A nanobody against a PIG-L family deacetylase

The starting design is a 112-residue nanobody that meets its target, a PIG-L family deacetylase from Pseudonocardiaceae, with all three CDR loops. All structures and binding changes here are computational predictions, not laboratory observations.

Target: MKHIVLSPHPDDAVWSVGGRIRWWVSRGEATTVVTVFDGPGEVDTDQWRRVAEPATRRSEDIAAIACVGARRVSLGLADAAVRADRGVHRYSNPMRLFGRIHDKDADLPEVVADAVAGLLAPHAVVHVPLAAGRHVDHRLVRQAAGLLAERGVPIRFYEDIPYRLRPADHTGLRPGHEPVDLAGWLSAAEQYHSQVAVLFGSVAAMRDALSTRALEYAQGTPWPHAGRYWTSTESA

Starting design: EVQLVESGGGLVQAGGSLRLSCVASGITRRLFVMAWYRQPPGNERDWVATILGGWTDYADSVKGRFTVSRDNAKNTLYLQMNSLEPEDTATYYCWDHAQDIWGQGTLVTVSS

This is the structural model for those sequences.
């Protein structure tokens, strides 16, 4: 089996799927992480630079994806926070990132789906976010997965760590579980030095959060550590 | 699992200042996207401020007077409120986006 993991931003795939990626790679299953929205935008503001410096995030993503043993492909599309039209931001404040998708972004799912289709190999499965937490870029990637599924591509959904799932996030989907290489996951996750501080506060807190999640999902499985994924009930 | 506890409310005279705190506890010890809301007596809950890392935004009625910040080491969200007016009287709530949970609130009363 071959795996393509769609990462809406640098770090998303490793936070949410990194333990499963390590397990796939240990089995000799080739894995590619496609980082979608990792490019510069038309407008660069001091506020966005304080949240995420793009060059730093790209360097950390390269290091982390190498650490899990996956290939990295960048689509270089501009992050929602810096998408703009003649200097006017499509998402003008933090809360708009979790609100209505801007009309000028309506074609992005097809752009992403076409780019991913060009990377497909026989027996490939495409892993995409459920878009828990409802960030517009995660939802755009999930919409791209809908287009790929219409083309007969096997899709699996992953849970966007650290967001809590709502029932609407997985309507019509069924859960599945896989083993996780926890040690390999934690080693890769630590490469996101700038994001560990932002998302978890410390390396120790990050390690505890991911370890706790892996232990919770392992309950009722034969494995000491697991991850949960979701598939369409009609894909059987 | 994640709990939010606000503190720092109280009675203050117009023109005064208060600093509200919201301490997060639970499995995820991480403030991600956080916001402050307020509910004036007899009114609906209104948005006050949002923080995502260093990116902040404010309601027009509080811009220049209120500052949202956070201390990641303490899992604490702050609201510094300066130049308080009687219209700022409300119960103030913090909200965590990732878990979609609210604190129990802290009352701020601004006397004229």
């Amino acid at each position: 089996m071959k795996h393509i993991v769609l990462s809406p931003h640098p770090d998303d795939a490793v936070w949410s799927v990194g333990g499963r990626i390590r397990w796939w790679v240990s089995r000799g299953e080739a894995t590619t992480v496609v980082t979608v929205f990792d490019g510069p935008g038309e407008v660069d503001t001091d506020q966005w630079r304080r949240v995420a410096e793009p060059a730093t995030r790209r360097s950390e993503d390269i290091a982390a994806i190498a650490c899990v043993g996956a290939r990295r492909v960048s689509l270089g599309l501009a992050d929602a926070a810096v998408r703009a039209d003649r200097g006017v931001h499509r998402y003008s404040n933090p809360m708009r990132l979790f609100g209505r998708i801007h009309d000028k972004d309506a074609d992005l799912p097809e752009v992403v789906a076409d780019a991913v289709a060009g990377l497909l190999a026989p027996h490939a499965v495409v892993h995409v976010p459920l878009a828990a937490g409802r960030h517009v870029d995660h939802r755009l990637v999930r919409q791209a997965a809908g287009l790929l599924a219409e083309r007969g591509v096997p899709i699996r959904f992953y849970e966007d760590i650290p967001y809590r799932l709502r029932p609407a996030d997985h309507t019509g989907l069924r859960p599945g579980h896989e083993p996780v290489d926890l040690a390999g996951w934690l080693s890769a996750a630590e490469q996101y030095h700038s994001q560990v501080a932002v998302l978890f506060g410390s390396v120790a807190a990050m390690r505890d959060a991911l370890s706790t999640r892996a232990l919770e999902y392992a309950q009722g499985t034969p494995w000491p550590h697991a991850g949960r994924y979701w598939t369409s009930t009609e894909s059987a | 699992e994640v709990q939010l506890v606000e503190s720092g409310g109280g009675l203050v005279q117009a023109g005064g200042s208060l600093r509200l705190s919201c301490v997060a506890s639970g499995i995820t010890r991480r403030l991600f996207v956080m916001a402050w809301y307020r509910q004036p007596p007899g009114n609906e809950r209104d948005w006050v401020a949002t923080i995502l890392g260093g990116w902040t935004d404010y309601a027009d009625s509080v811009k220049g007077r209120f500052t949202v910040s956070r201390d990641n080491a303490k899992n604490t969200l702050y609201l510094q409120m300066n130049s308080l007016e009687p219209e700022d009287t409300a119960t103030y709530y913090c909200w965590d986006h990732a878990q979609d949970i609210w604190g129990q609130g802290t009352l701020v009363t601004v006397s004229s």

Numbering is sequential along each chain, not by an antibody scheme. CDR1 lies against target F98 and L199 to G201, while CDR2 covers the region around target P94. CDR3 runs along target P162 to R166, making hydrogen bonds and a salt bridge.

The first design changes W to L at position 55 in CDR2, and computed binding goes down sharply. The tryptophan rests against target Q47, W48, N93, P94 and L97. Leucine may be too small to span that surface, but the mutant has no reliable pose to confirm this.

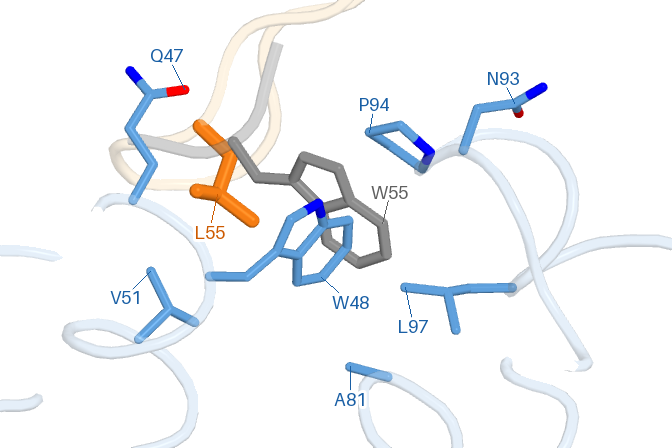
W to L at position 55, with the old side chain gray, the new one orange and target residues, including W48 and P94, blue. In every panel, a dashed line is a polar contact in that particular model; only those that persist from model to model count as bonds in the text.

With V to A at position 33 in CDR1, computed binding goes down. Valine touches target F98, and removing two methyl groups plausibly leaves that ring less covered, though the new placement is uncertain.

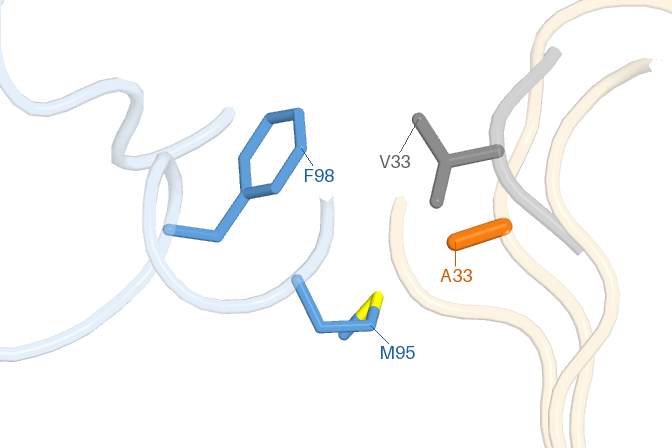
V to A at position 33, beside target M95 and F98.

Combining L to I at position 31 with T to G at position 50 lowers computed binding. Binder L31 has no consistent contact, whereas T50 meets target P94 and M95 and glycine has no side chain to offer them. The mutant cannot be placed reliably, and either mutation could be responsible.

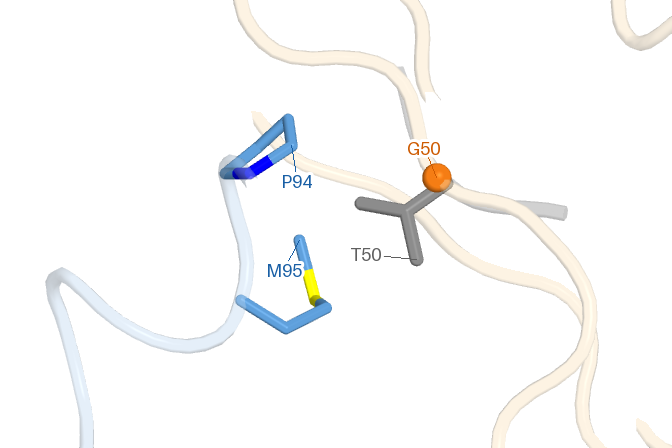
T to G at position 50, beside target P94 and M95.

G to D at position 54 and D to A at position 57, both in CDR2, raise computed binding. The new aspartate forms a salt bridge with target R50. Alanine gives up a hydrogen bond to target N93 but still touches N93 and P94, and binder W47 gains contact with target M95. The charge pair may help, although the effects are not separated. This becomes the best design so far.

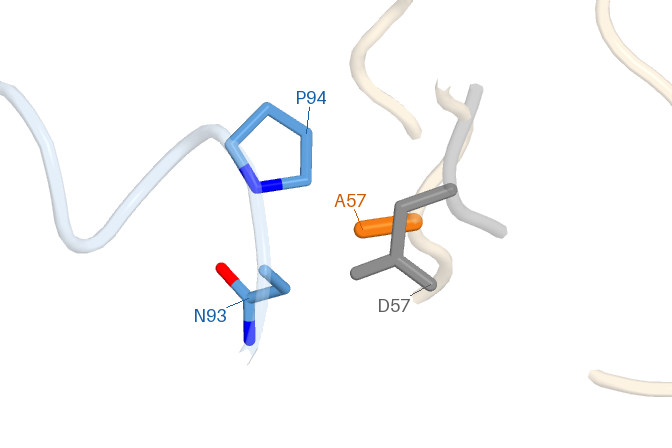
D to A at position 57, beside target N93 and P94.

Next come R to F at position 29 in CDR1 and A to V at position 98 in CDR3, and computed binding goes up. Phenylalanine keeps arginine's contacts with target P162 and F200 and adds I161 and A209. Valine retains contact with target Y163 and the backbone hydrogen bond to R164, and also reaches P162. Broader nonpolar packing seems to outweigh the loss of binder D54's salt bridge. Both mutations are carried forward.

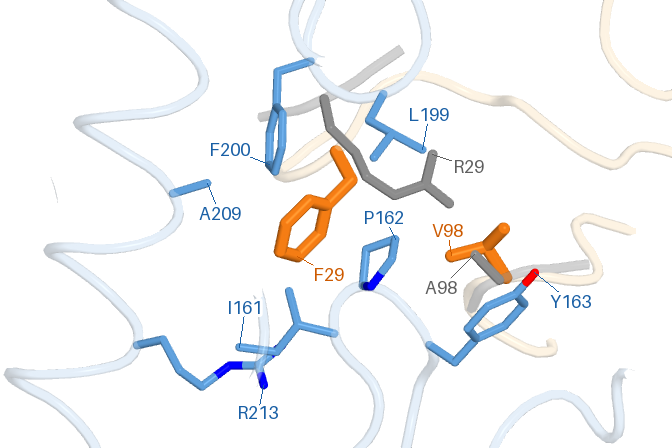
R to F at position 29 and A to V at position 98, among target I161, P162, Y163 and F200.

Changing R to N at position 30 leaves computed binding about level. Asparagine adds hydrogen bonds to the backbone of target A197 and V198, while binder F29 and W55 lose some packing, perhaps cancelling the gain. The backbone hydrogen bond with target L199 persists. The mutation is not kept.

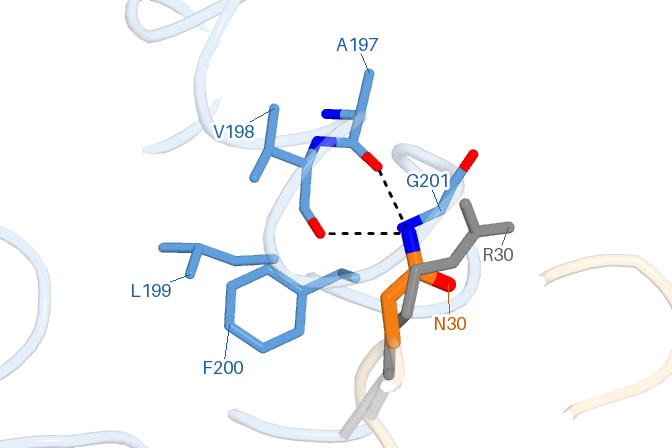
R to N at position 30, along target A197 to G201.

With T to K at position 28 and L to F at position 52, computed binding hardly moves. Threonine only grazes target A209, whereas lysine forms a salt bridge with D208. Phenylalanine adds target L97 to leucine's contacts with P94 and F98. These extra contacts do not explain the flat result, and neither mutation is retained.

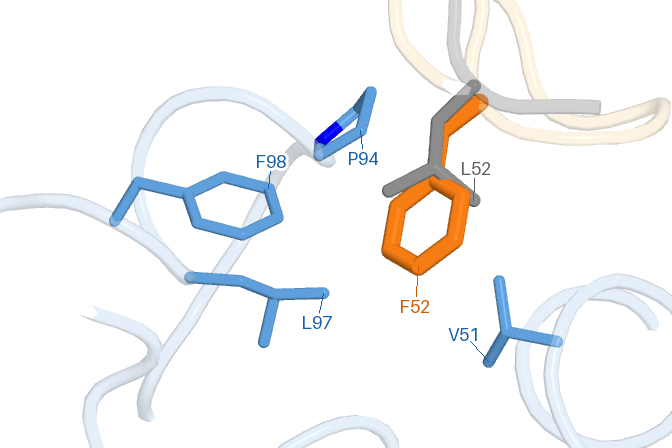
L to F at position 52, beside target P94, L97 and F98.

Pairing R to N at position 30 with W to L at position 55 sends computed binding down. Asparagine again bonds to the target backbone, while leucine sits by target Q47, W48 and V51, without tryptophan's reach to R50, N93, P94 and L97. Since the asparagine alone is neutral, the leucine is the likelier cause.

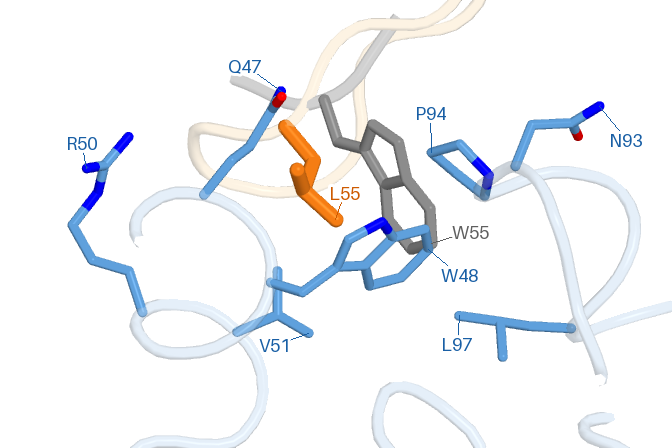
W to L at position 55, among target Q47, W48, V51 and P94.

After R to I at position 30 and I to P at position 101, computed binding falls steeply. The arginine lies along target L199 to G201, and binder I101 just brushes target R164. A branched side chain could disturb CDR1, or proline could distort CDR3, but there is no dependable pose to judge from.

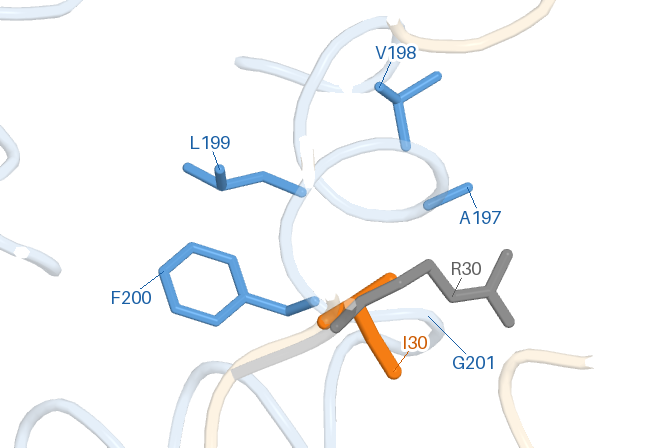
R to I at position 30, near target L199, F200 and G201.

G to V at position 53 with W to L at position 55 leaves computed binding essentially unchanged. Valine skims target V198, where glycine has no regular contact. Leucine touches target Q47, W48 and V51 and this time also P94, so the valine may compensate by shifting the loop. The best design so far stands.

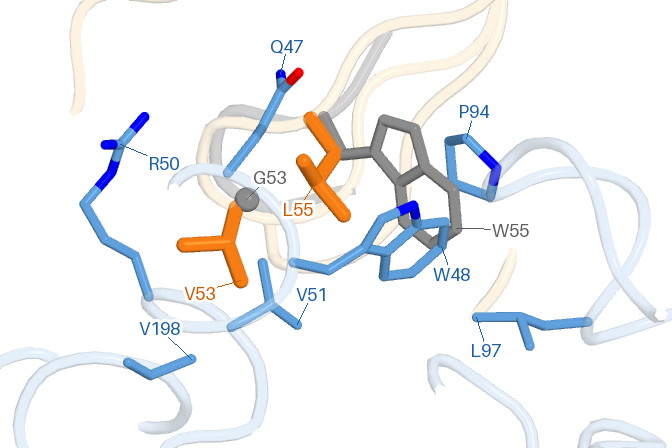
G to V at position 53 and W to L at position 55, near target W48, P94 and V198.

A design with F to V at position 29 and L to I at position 52 has lower computed binding. Valine keeps target P162 and F200 but loses I161 and A209. Isoleucine trades target F98 for M95, and binder V33 also leaves F98. Thinner packing at either site could account for the drop.

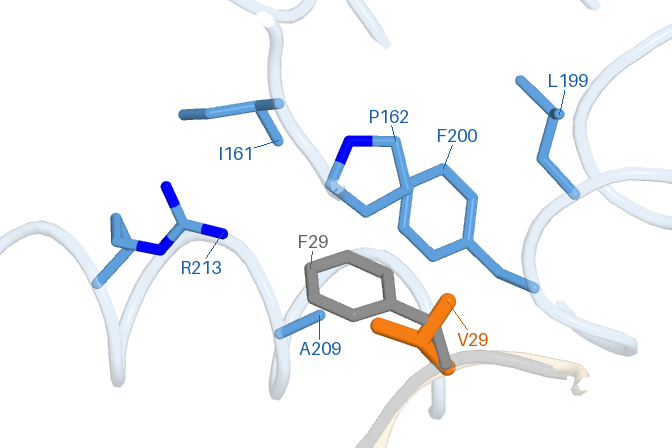
F to V at position 29, among target I161, P162, F200 and A209.

F to M at position 32 together with L to Y at position 52 takes computed binding far down. Methionine loses phenylalanine's contact with target V198. Tyrosine still meets target P94 and F98 but brings a hydroxyl to a nonpolar patch. Either may be costly, even though binder D54 regains its salt bridge.

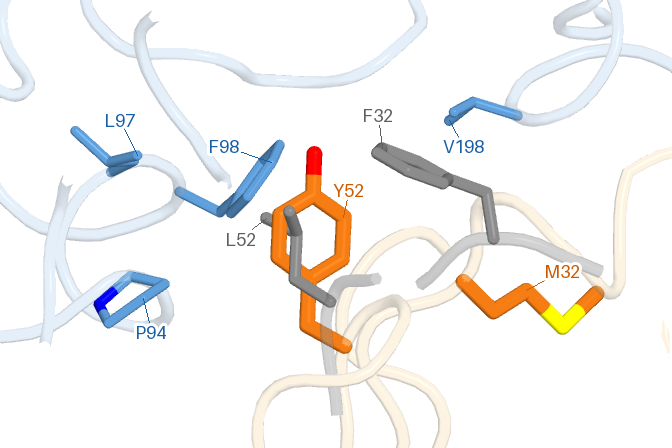
F to M at position 32 and L to Y at position 52, near target P94, F98 and V198.

With T to K at position 28 and F to Y at position 29, computed binding goes up. Lysine pairs with target D208 and lies against A209 and T212, while tyrosine gives up phenylalanine's packing and only brushes target L199 and F200. The lysine's contacts look favorable, but it brought no gain in its earlier pairing, so the credit belongs to the combination. Both mutations join the best design so far.

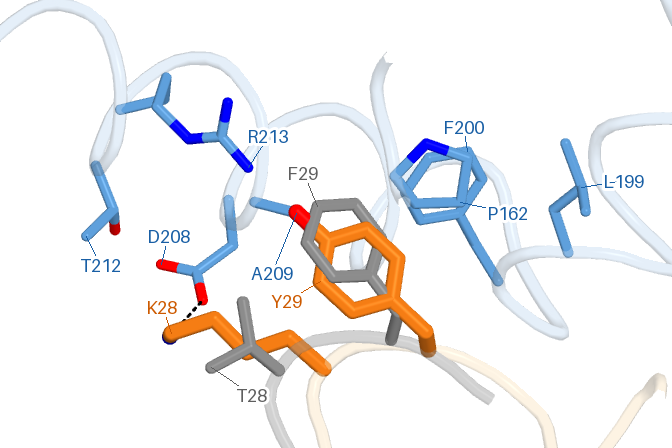
T to K at position 28 and F to Y at position 29, near target F200, D208, A209 and T212.

On this background, R to N at position 30 leaves computed binding steady. Asparagine adds its hydrogen bonds to target A197 and V198 and drops the contact with G201. Both residues make the backbone bond to target L199, which may matter more. Arginine stays.

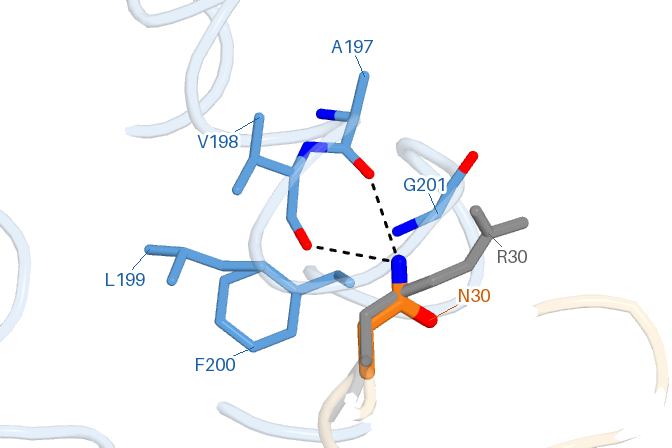
R to N at position 30, beside target A197, V198 and L199.

F to R at position 32 and D to E at position 100 produce a large drop in computed binding. The charged arginine abandons phenylalanine's nonpolar contacts with target V198 and L199, and binder K28 loses its contacts too. Glutamate keeps the salt bridge to target R166 and adds one to R134, apparently too little to offset those losses.

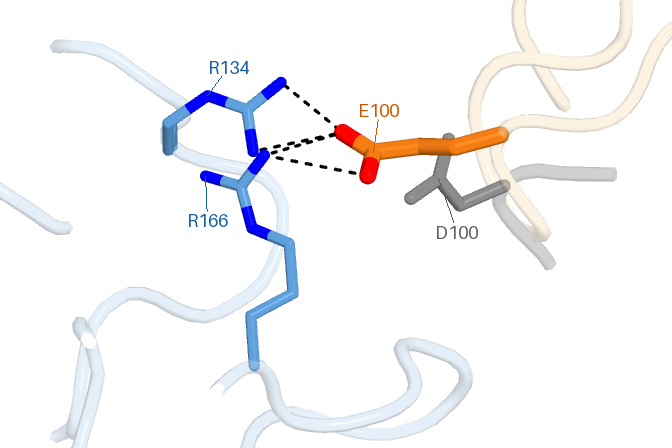
D to E at position 100, beside target R134 and R166.

Following K to I at position 28 and V to E at position 98, computed binding goes down. Isoleucine touches only target A209 and cannot pair with D208. Glutamate preserves valine's contacts but puts a charge beside target P162 and Y163. Either could contribute, and neither is kept.

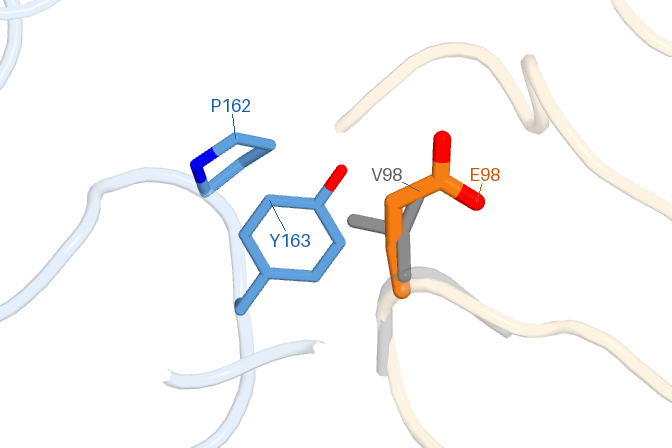
V to E at position 98, beside target P162 and Y163.

Changing V to Y at position 33 raises computed binding. Both residues touch target F98, but an aromatic ring probably covers it better, consistent with the loss for alanine. Nearby contacts also shift, bringing binder T50 and W55 onto target M95. The mutation is kept.

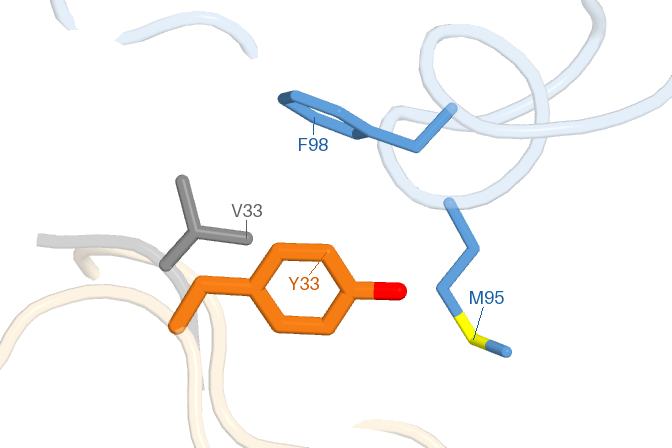
V to Y at position 33, beside target M95 and F98.

This last design is the best overall, with computed binding far above the start and a confidently predicted interface. It carries K28, Y29, Y33, D54, A57 and V98.

Final design: EVQLVESGGGLVQAGGSLRLSCVASGIKYRLFYMAWYRQPPGNERDWVATILGDWTAYADSVKGRFTVSRDNAKNTLYLQMNSLEPEDTATYYCWDHVQDIWGQGTLVTVSS

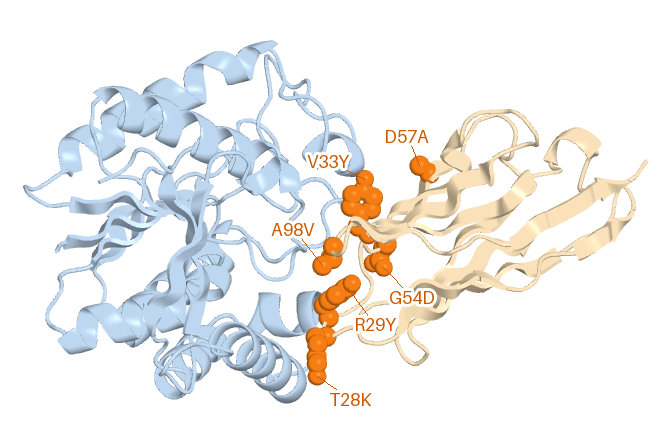
The final complex, with the target pale blue, the binder pale orange and the mutated side chains as orange spheres.

The predictions favor nonpolar and aromatic cover over target P94, M95 and F98, supplied by binder Y33, T50, L52 and W55. Single mutations support the large rings at 33 and 55. Along target V198 to G201, they favor phenylalanine at binder position 32 and arginine or asparagine at 30, with its backbone bond to target L199. In CDR3, binder H97 and a small nonpolar residue at 98 cover target Y163. Complementary charges appear to suit the surroundings, with binder K28, D54 and D100 facing target D208, R50 and R166, though none is tested alone.

The predictions disfavor shrinking binder position 33, or placing leucine at 55 without valine at 53. Paired mutations caution, less firmly, against valine at 29, losing the ring at 32, glycine at 50, a negative charge at 98 and proline at 101. An extra hydrogen bond or salt bridge does not by itself guarantee higher computed binding.